# Editing a helical minibinder against a DinB-like protein

The surface covered by the binder was a short, largely hydrophobic helix and its flanking loops, with a second helix supplying positive charge at the edge. It belonged to a DinB-like domain-containing protein from Bacteroidota.

Target sequence: MLQPVYQQLDTISDLLSEFDAKAPSVSEASVGWHLEHLLLVNGRVAEALIQSNPADYQWTFNLKKSIVLFIKRIPRGKAKAPKTARPEGNQSPEDLRNRIPGLKEKLAGLTKLHPNANFQHPFFGMLNLKTTIRFLFVHNQHHLKIVQDILAQKP

Starting binder, 67 residues in three helices: QQLTLDELTLFFYDLLKKNSGLPPSAGLTPDQAEIARDLAAEFAAQGRTAEEAERLIRKYFNDDDDQ

Here is the predicted structure of the unmutated complex.
Amino acid sequence: MLQPVYQQLDTISDLLSEFDAKAPSVSEASVGWHLEHLLLVNGRVAEALIQSNPADYQWTFNLKKSIVLFIKRIPRGKAKAPKTARPEGNQSPEDLRNRIPGLKEKLAGLTKLHPNANFQHPFFGMLNLKTTIRFLFVHNQHHLKIVQDILAQKP
Amino acid sequence: QQLTLDELTLFFYDLLKKNSGLPPSAGLTPDQAEIARDLAAEFAAQGRTAEEAERLIRKYFNDDDDQ
Repeated sequence: MLQPVYQQLDTISDLLSEFDAKAPSVSEASVGWHLEHLLLVNGRVAEALIQSNPADYQWTFNLKKSIVLFIKRIPRGKAKAPKTARPEGNQSPEDLRNRIPGLKEKLAGLTKLHPNANFQHPFFGMLNLKTTIRFLFVHNQHHLKIVQDILAQKP
Repeated sequence: QQLTLDELTLFFYDLLKKNSGLPPSAGLTPDQAEIARDLAAEFAAQGRTAEEAERLIRKYFNDDDDQ
């Protein structure tokens, strides 16, 4: 379940050499912004799962959640990153790369959690462990595709 | 028309597949099957018809704006 996410983190690490690349027709943000955003989100979501109380979990209906996770695709330009998920912009590519091994260890620890470990998503509501991991994959895929499109415009 | 939960689950599977651009031959992953079952259970609990469910999902996929 987590192996695809590990592969995405390795891809992030490799792409940090393109940190400064920009293509305004694709995204207002640089490659580096997207990659740092992903590291922040994966870390914050993993921490939220670890700190959660499984007894709090309650499945809720959410049509947008169901559709996004079914098609495994987030629409572009439909939502802004919450302020807590926005990069501060004060880390070098090497600083970000050095965070990835620890993040992978934190994610590996998620396999030991109760299935009802939970994360409150601002648009989808409360997600359990399995659904949160599916969200992380889809969210990572979304930003990595944007990064690929930025790089495809590169002269 | 009242559908069993299993029939509603297959209905949502087919509806989401048709409207998401997946080829007709595409199989469901276990995750997608679970999502279809959850949708069916919720729509049944709300007393919504298959026609209402189809209209809501088609609207999501046919909208070209940000909702």

Binder helix 2 lay along the target's W59, F61, S66, L69 and F70 and formed salt bridges with K130 and R134. Helix 1 touched the target's F70 and I71, and helix 3 touched K64, I67, I71 and K78.

All structures and effects described here were computed by a structure prediction model, and none was measured. Each design was made from, and compared with, the best so far, called the incumbent. Edits always refer to binder residues.

## Design 1: S20M + F61Y

S20 in helix 1 touched the target's I71, and the binder's F61 in helix 3 packed against I67 and I71. Predicted affinity decreased, and the model could not place the binder reliably. Methionine may have crowded the site, or the tyrosine hydroxyl may have been ill suited to two isoleucines.

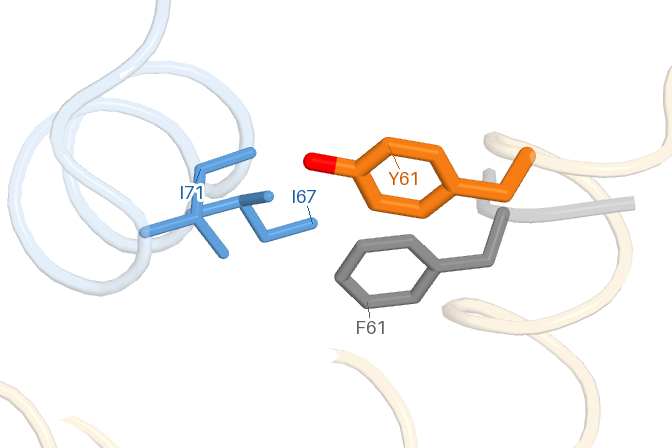
F61Y overlaid on the incumbent's pose near target I67 and I71, with the old side chain gray, the new one orange and target residues blue. The close-ups each come from a single predicted structure, whose polar contacts are dashed; the description keeps to bonds found in a majority of the models.

## Design 2: Y13H + I35E + F43Q

Y13 grazed the target's F70, I35 sat against S66, L69 and F70, and F43 met the target's F61. By the model, this design was far less likely to bind, and its position was uncertain. All three edits added polarity, and burying a glutamate at position 35 would probably be especially costly.

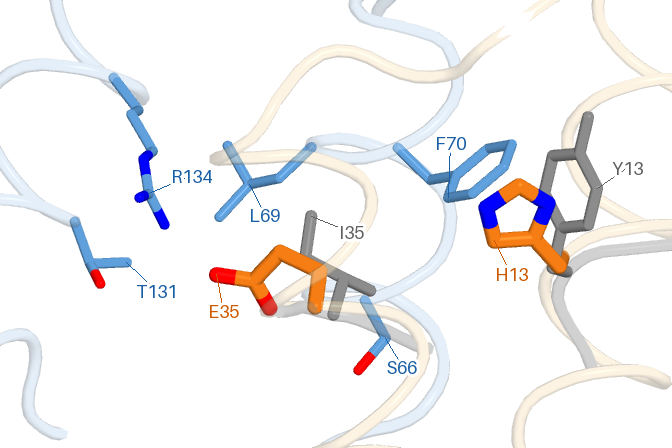
I35E and Y13H overlaid on the incumbent's pose, with target S66, L69, F70 and R134.

## Design 3: E42F + D65Y + D66N

E42 rested on the target's F61. At the end of helix 3, D66 touched the target's K78 and D65 brushed it. The edits lowered predicted affinity and left no dependable pose. Removing three negative charges may have weakened attraction to this lysine-rich surface.

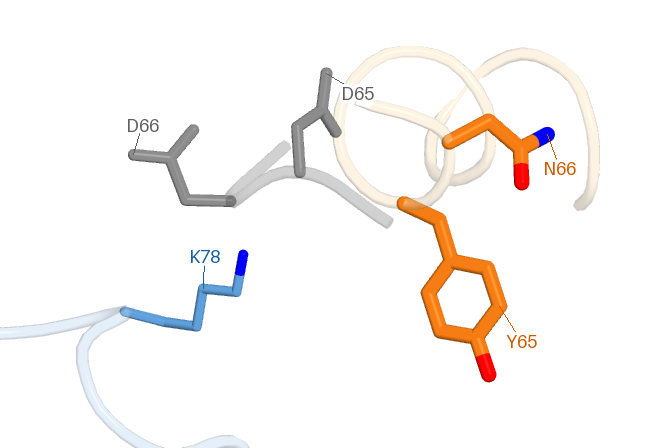
D65Y and D66N overlaid on the incumbent's pose beside target K78.

## Design 4: L28I + F43V + L56M + Y60Q

Loop residue L28 contacted the target's F70, F43 its F61, and Y60 its K64 and I67, while L56 only just reached L63. The model found binding less likely and did not settle on an arrangement. Two aromatic rings were lost, but the cause could not be assigned to any one edit.

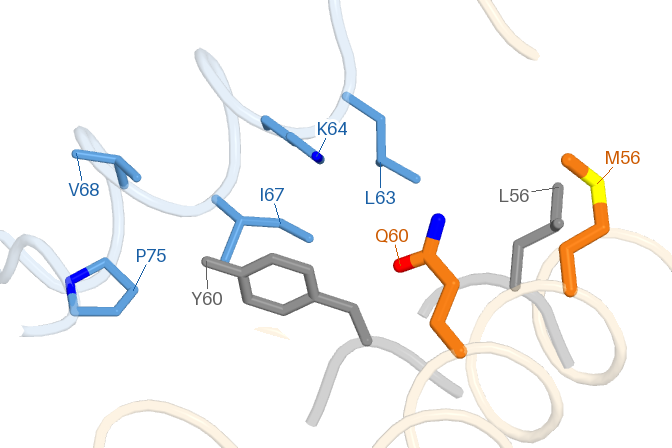
Y60Q and L56M overlaid on the incumbent's pose, near target L63, K64 and I67.

## Design 5: K17Y + L56I

K17 in helix 1 made only glancing contact with the target's F70, as did L56 with L63. Predicted affinity increased, and both edits were carried forward. Y17 now packed against F70, I56 remained marginal, and the binder's D64 gained contact with the target's P75. An uncharged side chain plausibly covered the phenylalanine better than lysine had, although the two edits were not separated.

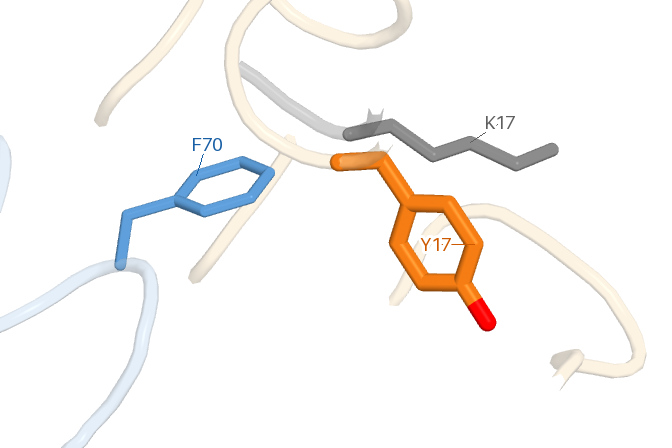
K17Y beside target F70.

## Design 6: L16D + L39K + E42A + I56V

L16 lay against the target's F70, L39 against F61 and S66, and E42 against F61, while I56 skimmed L63. A large decrease in predicted affinity followed, with no reliable pose. Two interface leucines had become charged, which probably disfavored their burial against aromatic rings.

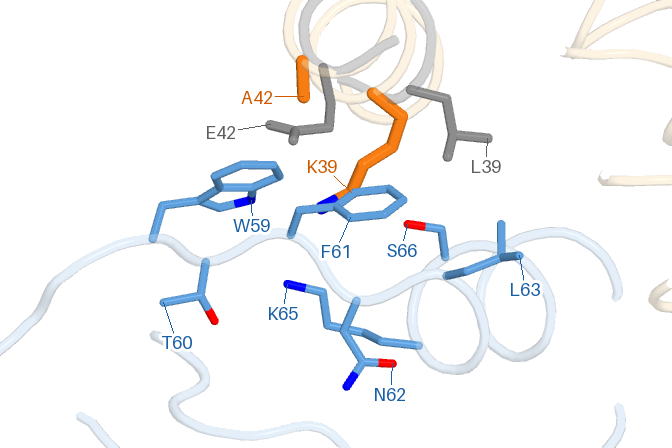
L39K and E42A overlaid on the incumbent's pose, near target W59, F61 and S66.

## Design 7: L22Y + E34D + D38Y + D65H

Loop residue L22 touched the target's I71, E34 paired with R134, and D38 lay on W59. D65 had no lasting contact. This design was much less likely to bind, by the model, which could not dock it with confidence. The tyrosines may have been too bulky, and aspartate too short to reach the arginine.

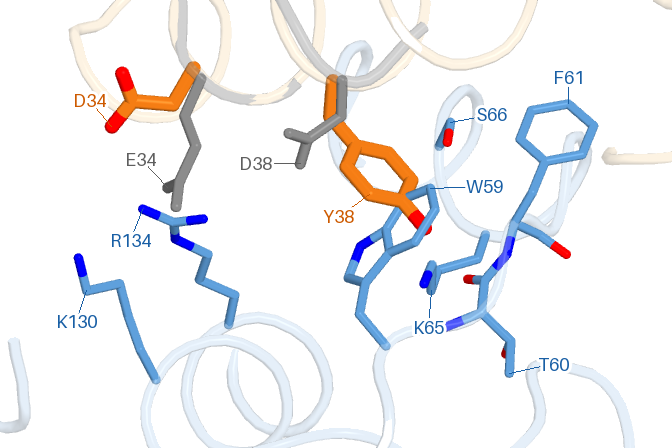
D38Y and E34D overlaid on the incumbent's pose, with target W59, K130 and R134.

## Design 8: L22V + I35T + Y60H + F61Y

These positions lined the short target helix: L22 at I71, I35 at S66, L69 and F70, Y60 at K64 and I67, and the binder's F61 at I67 and I71. Predicted affinity decreased sharply, and the binding mode became unclear. Each replacement was smaller or more polar, so together they probably eroded hydrophobic packing.

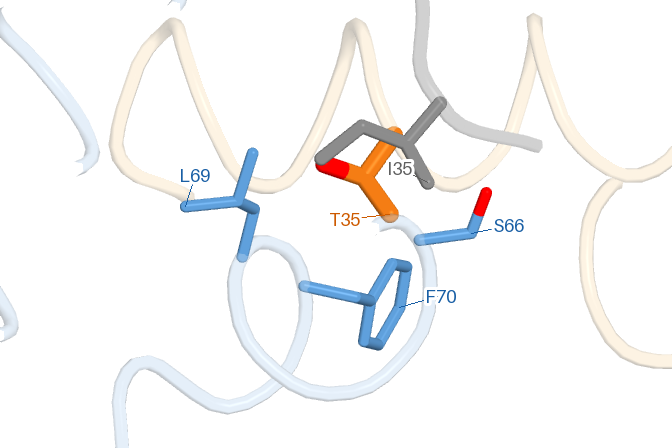
I35T overlaid on the incumbent's pose against target S66, L69 and F70.

## Design 9: Q32R + L39F + E51A + D64L

Q32 packed on the target's F70 and hydrogen-bonded to its backbone. L39 touched F61 and S66, D64 touched P75, and E51 made no steady contact. The model rated this design more likely to bind, and it became the incumbent with all four edits.

R32 kept both interactions with F70 and also reached the target's K72. F39 extended to L63 and I67, L64 stayed on P75, and A51 remained off the interface. The binder's L22 gained contact with F70, and Y60 with L63. Broader nonpolar packing was a likely contributor, though no edit could be credited alone.

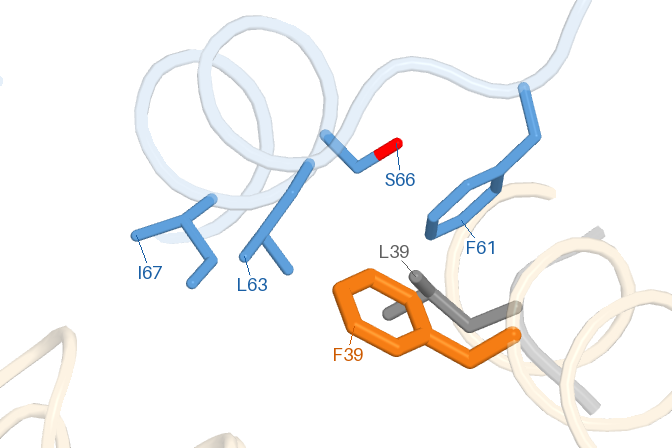
L39F among target F61, L63, S66 and I67.

## Design 10: R32N + Y60F + Q67K

R32 contacted the target's F70 and K72, Y60 lay across L63, K64 and I67, and the terminal Q67 touched K78. Predicted affinity decreased greatly.

N32 still held F70 and hydrogen-bonded to K72, and F60 kept the tyrosine's partners. The binder's K67 lost contact with the target's K78, perhaps through charge repulsion, and its D31 switched salt bridges from K72 to R134. These modest changes did not fully explain so large a loss.

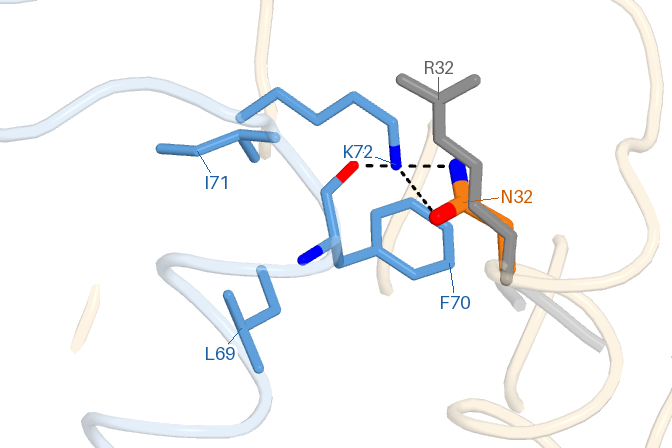
R32N near target L69, F70, I71 and K72.

## Design 11: L22F + F61L

L22 packed against the target's F70 and I71, and the binder's F61 against I67 and I71. Binding became far less likely in the model, and no pose was well supported. Both positions stayed hydrophobic, which suggested that shape mattered around I71 as well as polarity.

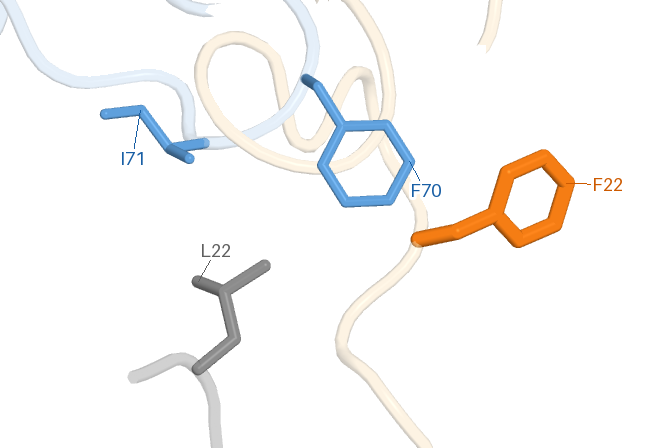
L22F overlaid on the incumbent's pose beside target F70 and I71.

## Design 12: E34D + F39I

E34 formed salt bridges with the target's K130 and R134, and F39 spanned F61, L63, S66 and I67. The result was a steep decrease in predicted affinity. D34 lost both bridges, consistent with a side chain one carbon too short. I39 kept only F61 and S66, so reduced packing may also have contributed.

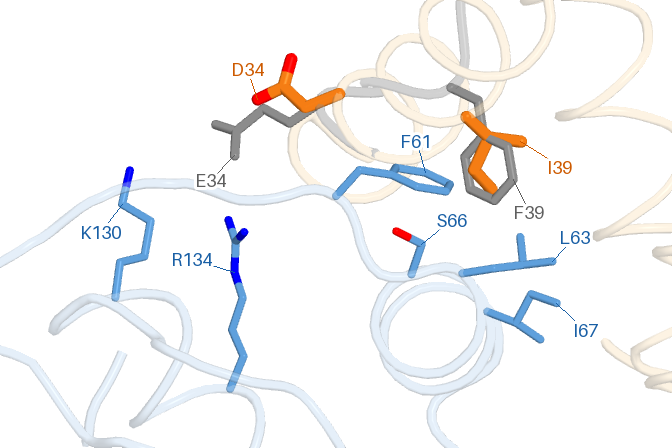
F39I and E34D, with target F61, L63, S66, I67, K130 and R134.

## Design 13: T4S + Y17M

T4 lay in a loop without steady target contact, and Y17 rested on the target's F70. Predicted affinity increased, making this the incumbent. M17 still packed on F70 and S4 stayed clear, so the contacts did not explain the gain. Flexible methionine may have fitted the ring more closely.

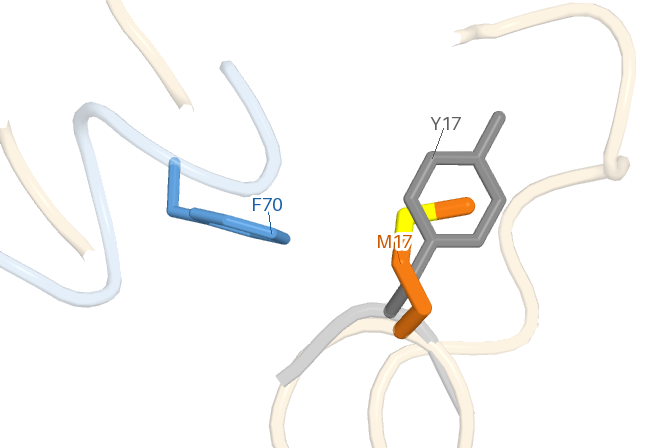
Y17M beside target F70.

## Design 14: D38L + Y60W

D38 touched the target's W59, and Y60 covered L63, K64 and I67. The model judged the design much less likely to bind and left its placement unresolved. Tryptophan may have been too large, and removing the aspartate cost a negative charge near a basic surface.

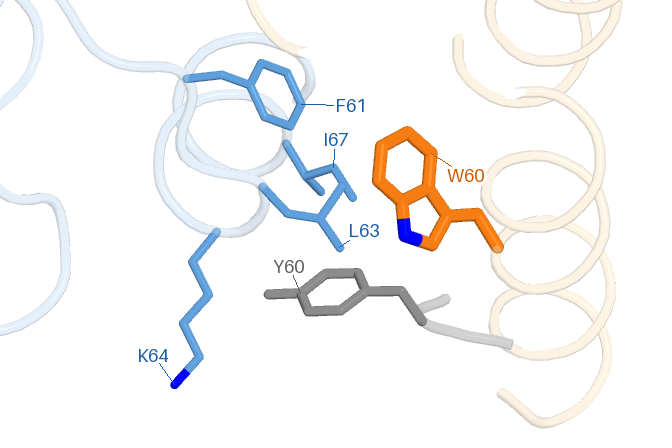
Y60W overlaid on the incumbent's pose, with target F61, L63, K64 and I67.

## Design 15: Y13V + Y60W

Y13 by now packed against the target's F70, while Y60 retained L63, K64 and I67. Predicted affinity decreased markedly, again without a trustworthy pose. Two large losses sharing Y60W cast suspicion on tryptophan, although valine at position 13 could also have left F70 less covered.

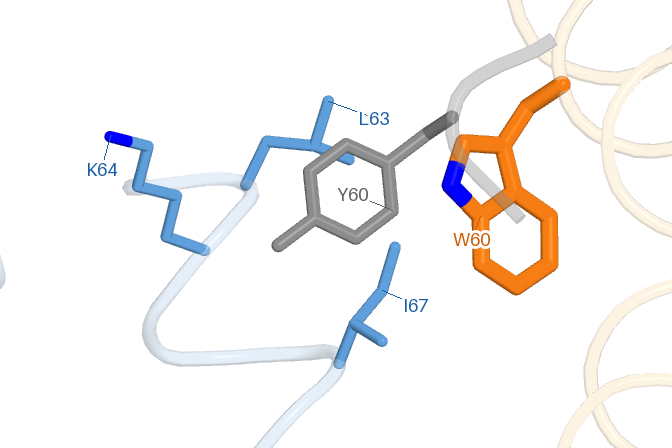
Y60W overlaid on the incumbent's pose against target L63, K64 and I67.

## Design 16: F39T + K59R + Y60G

In the incumbent, F39 touched the target's F61, L63 and S66, and Y60 touched L63, K64 and I67. K59 had no stable contact. By the model this design was more likely to bind, and all three edits were kept.

T39 retained only the target's F61, G60 scarcely reached L63 and I67, and R59 stayed off the interface. Elsewhere, the binder's F43 gained packing on the target's F61, L64 reached V68, and D65 formed a backbone hydrogen bond with K78. Removing two bulky rings together may have let the helices settle differently against the target. Neither ring was therefore indispensable.

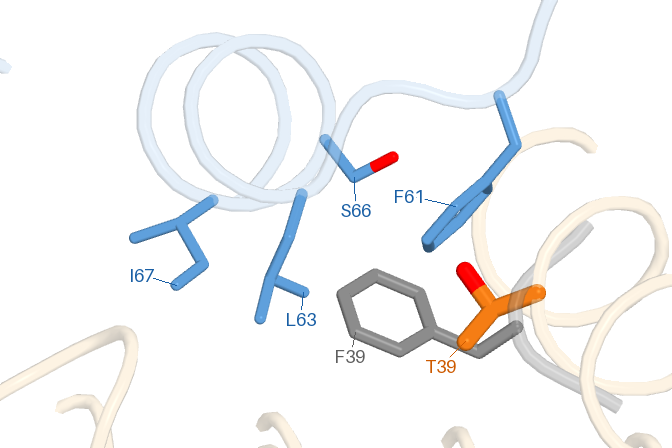
F39T near target F61, L63, S66 and I67.

## The resulting binder

Design 16 was the best overall, with a confidently modelled interface and a predicted affinity far above the start. Its net edits were T4S + K17M + Q32R + L39T + E51A + L56I + K59R + Y60G + D64L.

Final sequence: QQLSLDELTLFFYDLLMKNSGLPPSAGLTPDRAEIARDTAAEFAAQGRTAAEAERIIRRGFNDLDDQ

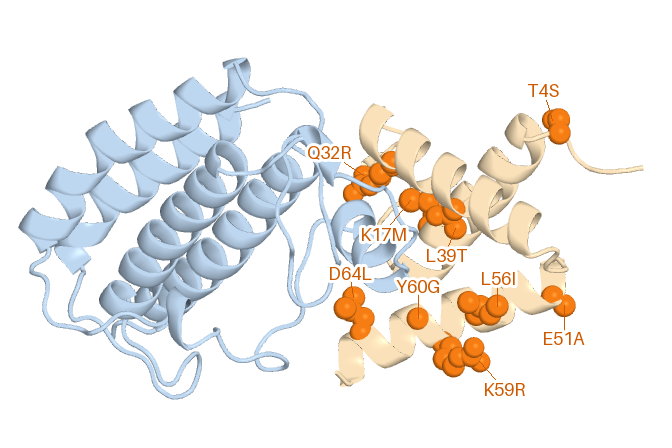
The final complex, with the target pale blue, the binder pale orange and side chains that differ from the start as orange spheres.

## What this target wants from a binder

The predictions favored a close hydrophobic fit around the target's F70 and I71. Binder Y13, L16, M17, L22 and I35 surrounded F70, R32 hydrogen-bonded to its backbone, and the binder's F61 covered I67 and I71. At the margins, D38 met the target's W59, T39, E42 and F43 met its F61, and L64 met V68 and P75.

The model also favored acidic residues facing the basic rim, with a glutamate at position 34 long enough to reach K130 and R134, and D31 pairing with K72. Positions 39 and 60 accepted either aromatic rings or, together, much smaller residues.

Because edits always came in groups, the cautions remain inferences. The predictions argued against charge at binder positions 16, 35 and 39, polarity at 35, reshaping 22 or 61, shortening 34, tryptophan at 60, and a lysine facing the target's K78.